# Nanobody mutations against a Caudoviricetes coil containing protein

The target is a coil containing protein from unclassified Caudoviricetes.

Target sequence: MSNITIKEEFLAGTSFKAAITEARDLSRRMSVAYVEFQFNGVTCNIGQDADLFLAEEDYRDGATRITYA

Starting nanobody, numbered sequentially along the chain: QVQLVESGGGSVQAGGSLRLSCAASGKIFSRYDRGWFRQAPGKEREGVAALSGNGRSTYYADSVKGRFTVSLDNAKNTVYLQMNSLKPEDTALYYCAAGSPGLAERLSVLFVNYWGQGTQVTVSA

Co-folded model of the target and the binder:
């Protein structure tokens, strides 16, 4: 089982939807448990089967941490 | 607005019981794991008990197994913690939590997306 997390930074102007989509795709390409990034002060950990719909809802709903595998 | 509001905290003597409630509003939490964390003075916040989002599985910290029971009333969007055989070591601020799948099995703050404000439980010897 991979316990590895890759940290990523996104360019200014990247939408949250784009960030979580790229993070999921990167986690799949690299076969890691999570891609971790900060987005406007929110700590996100996005894995290969992450529920991107719920992640986006949580962002809109003011969650301070968003973790989906 | 999403809110988790705890109630039911208070002071009891060792051996006593309390039931905590956490009413959730502003969002449907049926796909979220729900549970309880606690923090004693000078300690890190730790997982106590949680349910998986489908309500089928419950998980407990070793220190509370057999004494605490977590349950869910989906009609009221409310999670409960029944605390029996309380010990002074159970004294803490108790937080309701909702988070992504994995919260319940791991009892981990890393999976918590939403926190309540906390309710104090004090157990005297």
């Amino acid at each position: 089982m991979s316990n590895i997390t890759i940290k990523e930074e996104f360019l200014a102007g990247t939408s949250f939807k784009a960030a979580i989509t790229e993070a999921r795709d990167l986690s799949r390409r690299m076969s890691v448990a999570y891609v971790e990034f900060q987005f406007n002060g929110v700590t996100c950990n996005i894995g290969q089967d992450a529920d991107l719909f719920l992640a986006e809802e949580d962002y809109r709903d003011g969650a301070t941490r968003i973790t989906y595998a | 607005q999403v809110q988790l509001v705890e109630s039911g905290g208070g002071s009891v003597q060792a051996g006593g019981s309390l039931r905590l409630s956490c009413a959730a509003s502003g969002k449907i939490f049926s796909r979220y794991d729900r549970g309880w964390f606690r923090q004693a003075p000078g300690k890190e916040r730790e997982g106590v008990a949680a349910l998986s989002g489908n309500g089928r599985s419950t998980y407990y910290a070793d220190s509370v197994k057999g004494r605490f029971t977590v349950s869910l009333d989906n009609a009221k969007n409310t999670v409960y913690l029944q605390m029996n055989s309380l010990k002074p070591e159970d004294t803490a601020l108790y937080y309701c939590a909702a988070g992504s799948p994995g919260l319940a099995e791991r009892l981990s703050v890393l999976f918590v997306n939403y926190w309540g404000q906390g309710t104090q439980v004090t157990v005297s010897a």

All structures and binding effects here are a model's predictions, plausible but unmeasured.

## 1. R31F

In the starting design, the current lead, R31 of CDR1 forms a salt bridge with target D51. The predicted effect of R31F on binding is a reduction. No reliable placement emerges, possibly because phenylalanine cannot replace the charge pair.

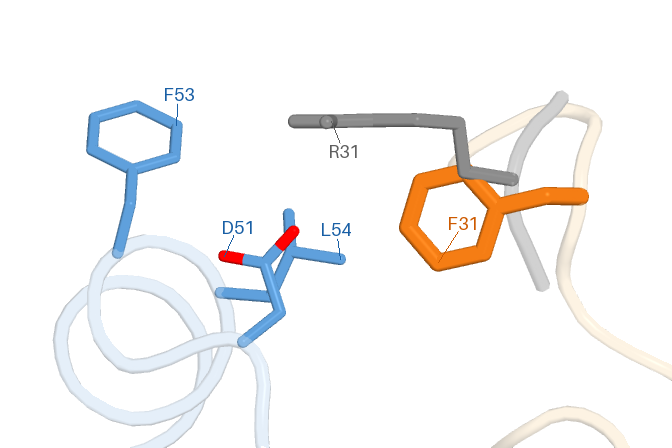
R31F near target D51, F53 and L54, with the old side chain gray, the new one orange and target residues blue. Throughout, dashed lines are the polar contacts of just the one model drawn; the description keeps to bonds found in a majority of the models.

## 2. Y114F

Y114 in CDR3 hydrogen-bonds to target D58 and rests against D58, D61 and A63. With Y114F, the nanobody is expected to bind better, and this becomes the current lead.

The ring keeps its packing without the hydrogen bond, while binder Y32 loses contact with target L54. The hydroxyl may cost more to strip of water than its bond repays.

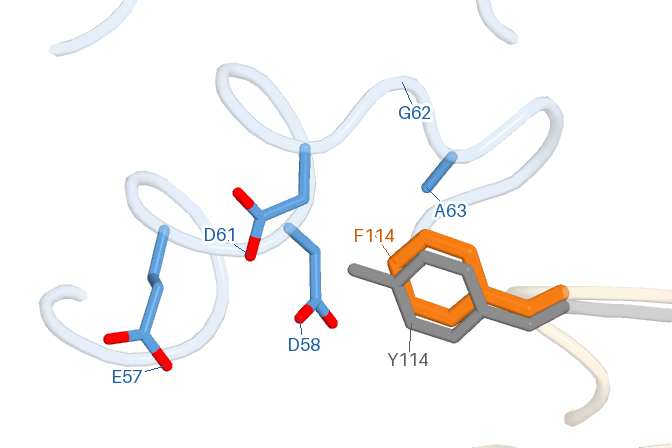
Y114F near target D58, D61 and A63.

## 3. R31Y and S100D

Binder R31 pairs with target D51, while S100 in CDR3 bonds to the target's T67 backbone and touches Y68. For this candidate, predicted affinity declines sharply. The model finds no dependable complex. Losing the salt bridge and adding negative charge near an acidic surface could both contribute.

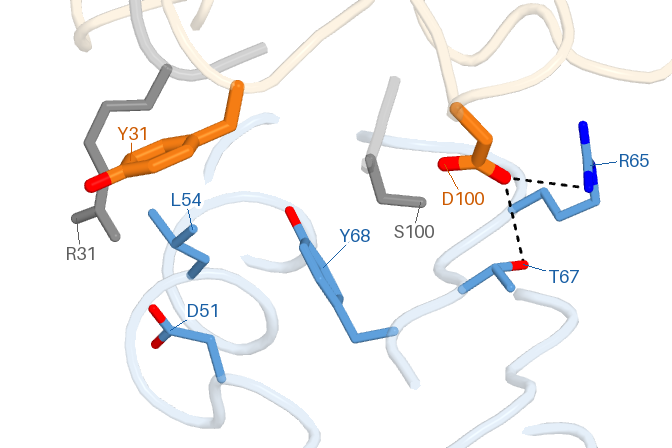
R31Y and S100D near target D51, T67 and Y68.

## 4. N113E

N113 in CDR3 hydrogen-bonds to target D58 and Y68, pairs backbones with T64 and touches R65. N113E is predicted to perform far worse than the current lead. Its placement is uncertain, and repulsion between glutamate and target D58 is a likely cause.

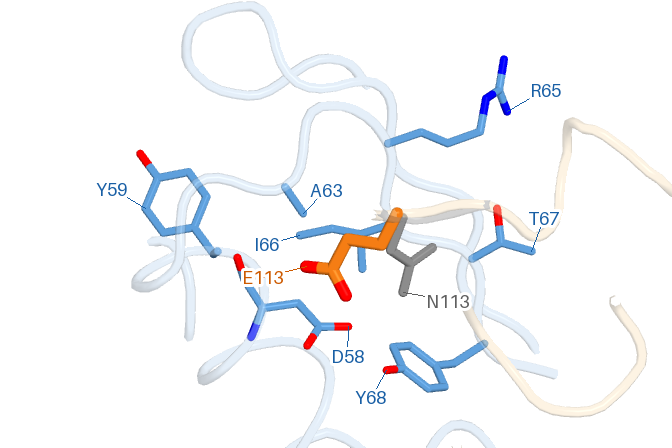
N113E overlaid on the lead's pose, near target D58, R65 and Y68.

## 5. R31T and N113Y

Binder R31 supplies the bridge to target D51, and binder N113 bonds to target D58, T64 and Y68. The computed effect of the pair on binding is a large reduction. No convincing arrangement results. Threonine removes a charge and tyrosine adds bulk, but their effects cannot be separated here.

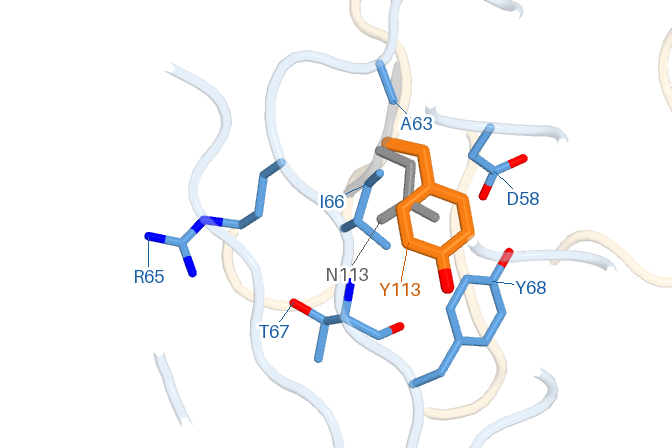
N113Y overlaid on the lead's pose, near target D58, I66 and Y68.

## 6. Y32H and L110A

Y32 in CDR1 bonds to and lies against target D58, while the backbone of L110 in CDR3 bonds to target T67. With both mutations, the nanobody is expected to bind better. They join Y114F in the current lead.

H32 keeps the bond to target D58, and the A110 backbone reaches both target R65 and T67. Binder R31 gains contact with target L54, while binder N113 loses its bond to target Y68. Smaller side chains may let the loops settle closer, though neither mutation can be credited alone.

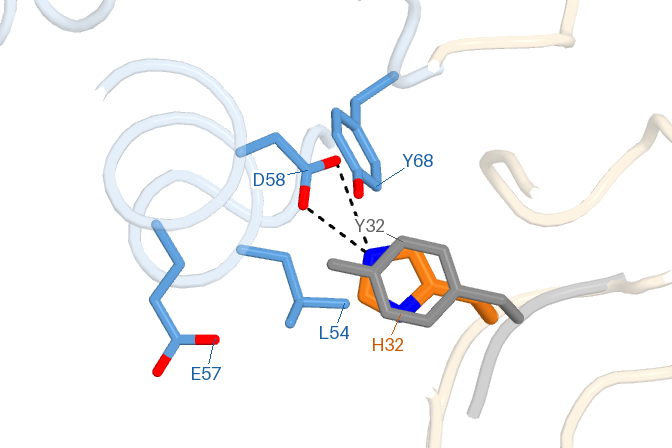
Y32H near target L54, D58 and Y68.

## 7. F111L and N113R

F111 in CDR3 leans on target T67. Binder N113 now bonds to target D58 and the T64 and T67 backbones, and touches R65. For this candidate, modelled affinity declines steeply. The binding mode is unresolved. Arginine could complement target D58 but may be too long, and losing the F111 ring may also matter.

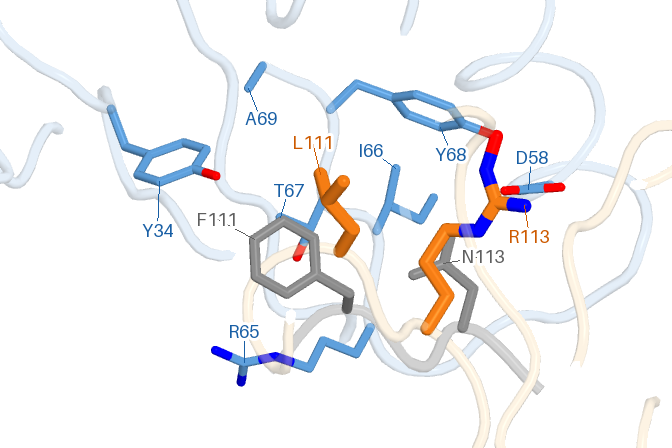
F111L and N113R near target Y34, D58 and T67.

## 8. S100D and N113D

Binder S100 and N113 both bond to the target's T67 backbone, and N113 also to target D58. The double mutant is predicted to perform far worse than the current lead. It has no trustworthy placement, perhaps because charged aspartates cannot donate hydrogen bonds and would repel target D58.

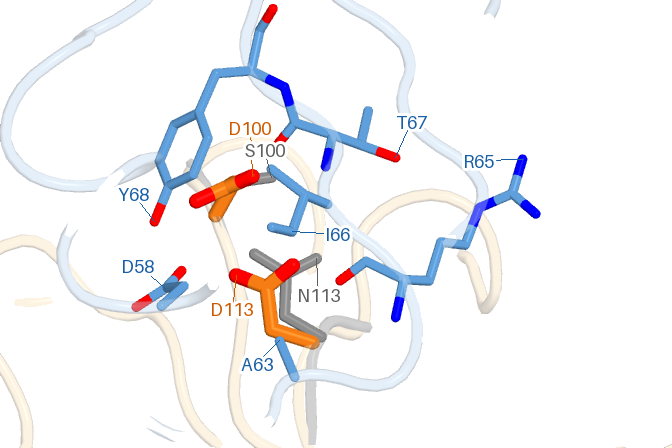
S100D and N113D overlaid on the lead's pose, near target D58, T67 and Y68.

## 9. N113T

Binder N113 links target D58 with T64, R65 and T67. Judged against the current lead, the predicted effect of N113T is reduced binding.

Threonine touches target D58 and A63 but makes none of the former hydrogen bonds, while binder H32 gains contact with target L54. The short, branched side chain probably cannot support the same network.

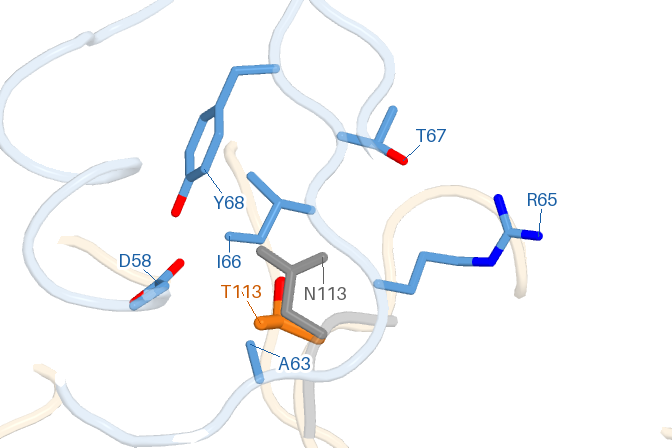
N113T near target D58, A63 and T67.

## 10. F111I and F114Y

Binder F111 contacts target T67, and binder F114 covers target D58, D61 and A63. If both are mutated, the nanobody is expected to bind much worse. The model cannot place it reliably. Either the branched isoleucine or the restored hydroxyl could disturb CDR3 packing.

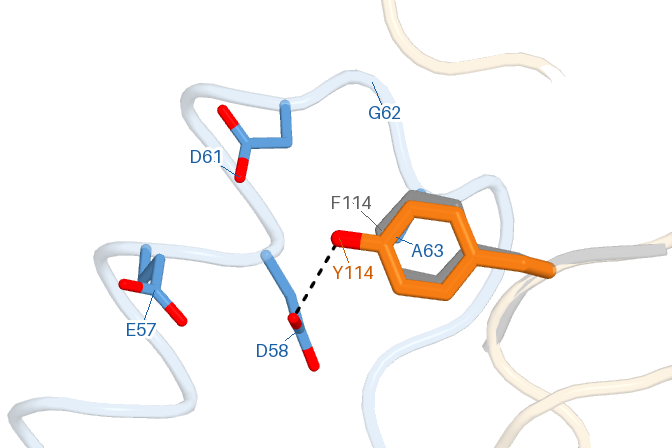
F114Y near target D58, D61 and A63.

## 11. S100L

Binder S100 sits against target Y68 and bonds to the T67 backbone. For S100L, predicted affinity falls sharply. No clear complex forms in the model. Leucine is larger and lacks a hydroxyl, suggesting that this spot needs a small hydrogen-bonding residue.

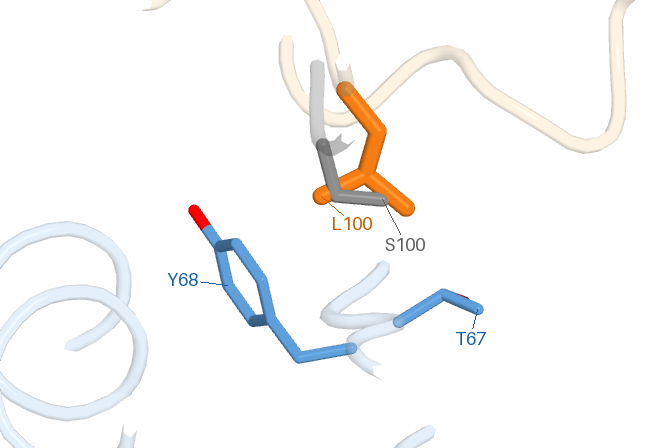
S100L near target T67 and Y68.

## 12. F29R

F29 in CDR1 makes no consistent contact with the target. F29R is computed to perform worse than the current lead.

R29 forms a salt bridge with target E57, and binder V2 and F114 gain contacts with target D61 and G62, respectively. However, binder K27 loses its bridges to target E57 and D58 and its packing against D61. The new arginine seems to compete with K27 for one acidic patch.

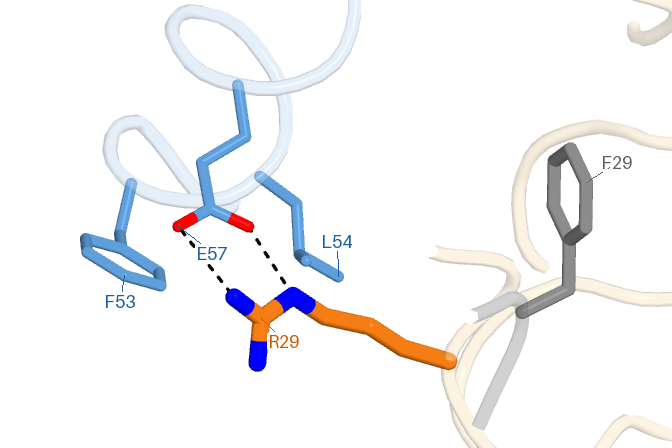
F29R near target F53, L54 and E57.

## 13. F114S

The ring of binder F114 lies across target D58, D61 and A63. The modelled effect of F114S on binding is a large reduction. The docking becomes uncertain, probably because serine is too small to cover this surface.

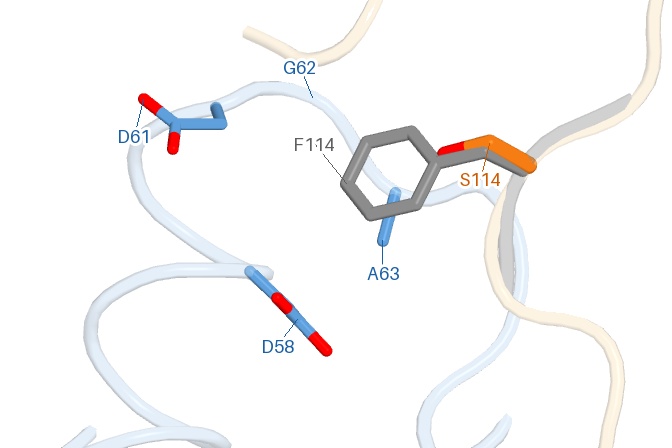
F114S overlaid on the lead's pose, near target D58, D61 and A63.

## 14. N113Y

This time N113, the binder's link to target D58, T64, R65 and T67, changes to tyrosine alone. The nanobody is expected to bind far worse. No credible placement emerges even with R31 intact, so tyrosine may simply be too large here.

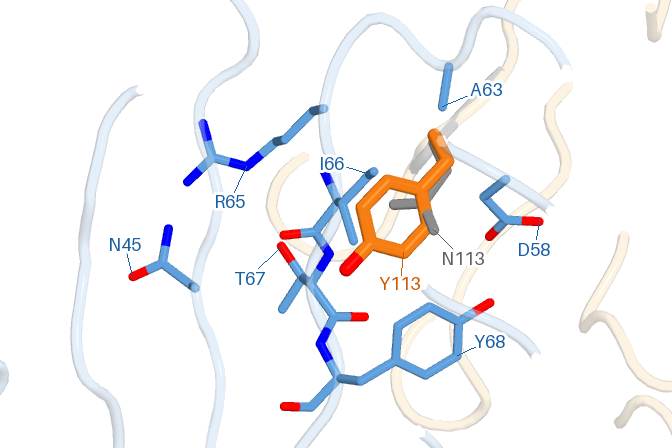
N113Y overlaid on the lead's pose, near target N45, D58 and I66.

## 15. F114Y

This mutation returns a hydroxyl to the binder ring facing target D58, D61 and A63. Predicted affinity declines steeply. The model offers no dependable geometry to explain the size of the loss. Its direction agrees with candidate 2, and F114Y alone could account for candidate 10.

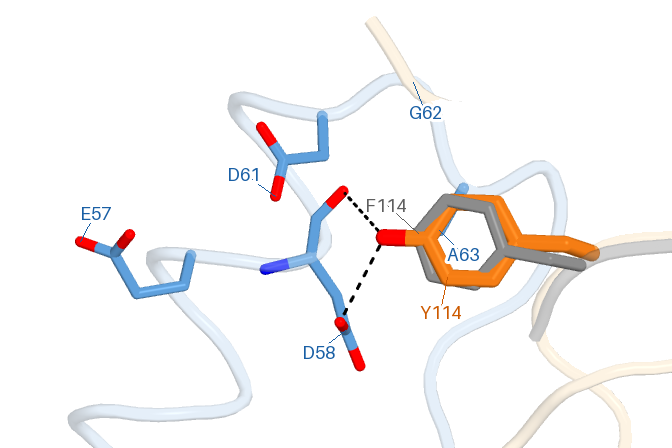
F114Y near target D58, D61 and G62.

## 16. H32Y and F111Y

Binder H32 bonds to target D58, and binder F111 rests on target T67. This candidate is predicted to perform worse than the current lead.

Y32 keeps the bond and adds packing against target D58. Y111 retains target T67 and gains a hydrogen bond to target Y34. These added contacts do not explain the decline.

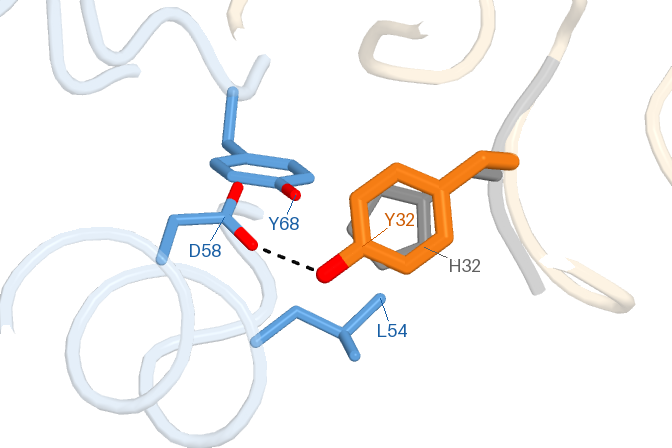
H32Y near target L54, D58 and Y68.

## 17. N113H

Binder N113 holds target D58 and the T64 and T67 backbones, and touches R65. The predicted effect of N113H on binding is a large improvement, making this the current lead.

Histidine preserves all those contacts and adds packing against target I66 and Y68, while binder F114 gains target G62. The compact polar ring appears to bond like asparagine and fill more space, without the bulk of tyrosine or the negative charge of glutamate.

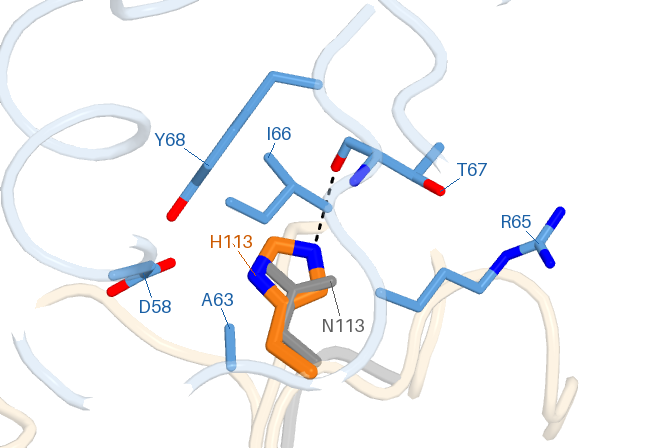
N113H near target D58, I66 and Y68.

## 18. V109N and F114Y

V109 in CDR3 only grazes target R65, while binder F114 covers target D58, D61, G62 and A63. With both mutations, the nanobody is expected to bind worse.

N109 remains peripheral. Y114 bonds to the side chain and backbone of target D58 but loses G62. Candidates 2 and 15 make the hydroxyl the likelier cause, although V109N is untested alone.

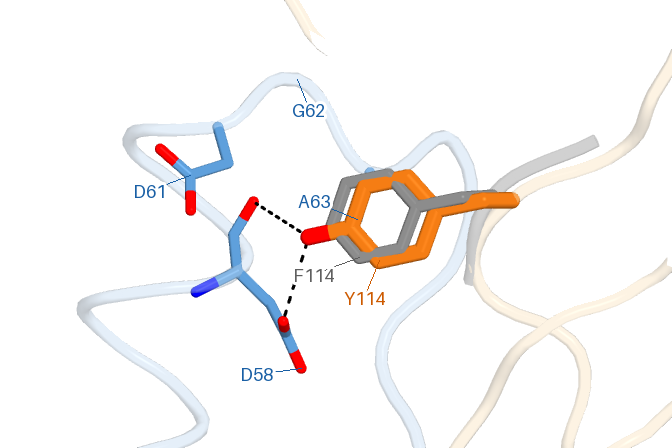
F114Y near target D58, G62 and A63.

## The final design

Candidate 17 is the best overall. It carries Y32H, L110A, N113H and Y114F, and is predicted to bind far better than the start, with a confidently modelled interface.

Final sequence: QVQLVESGGGSVQAGGSLRLSCAASGKIFSRHDRGWFRQAPGKEREGVAALSGNGRSTYYADSVKGRFTVSLDNAKNTVYLQMNSLKPEDTALYYCAAGSPGLAERLSVAFVHFWGQGTQVTVSA

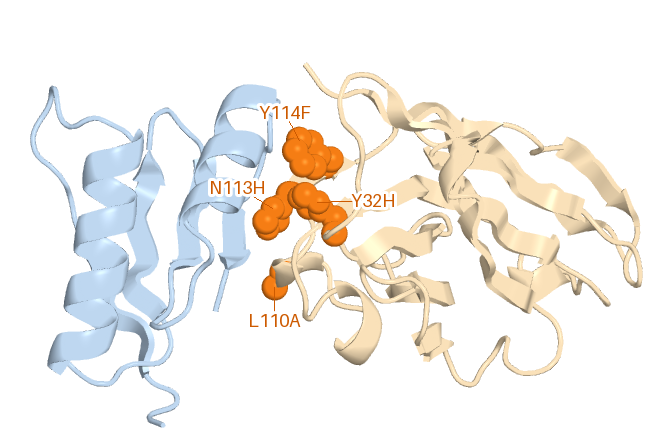
The final complex, with the target pale blue, the binder pale orange and side chains that differ from the start as orange spheres.

## What the predictions favor

The modelled interface rests mainly on CDR3, which spans the target's acidic helix at D58 and D61 and the stretch from T64 to Y68. The predictions favor histidine at binder position 113 for combined hydrogen bonding and packing, phenylalanine at 114, and a small polar serine at 100. Binder P101 and F111 supply packing against target Y68 and T67, respectively. H32 and A110 are favored together, with their separate contributions unknown.

In CDR1, the favored design keeps positive K27 against target D58 and D61, and R31 against target D51. The predictions argue against an acidic, oversized or short branched residue at 113, tyrosine or serine at 114, leucine and probably aspartate at 100, loss of the charge at 31, and a competing arginine at 29. An extra hydrogen bond or salt bridge does not by itself improve predicted binding. The clearest gain comes from adding packing while preserving the existing polar contacts.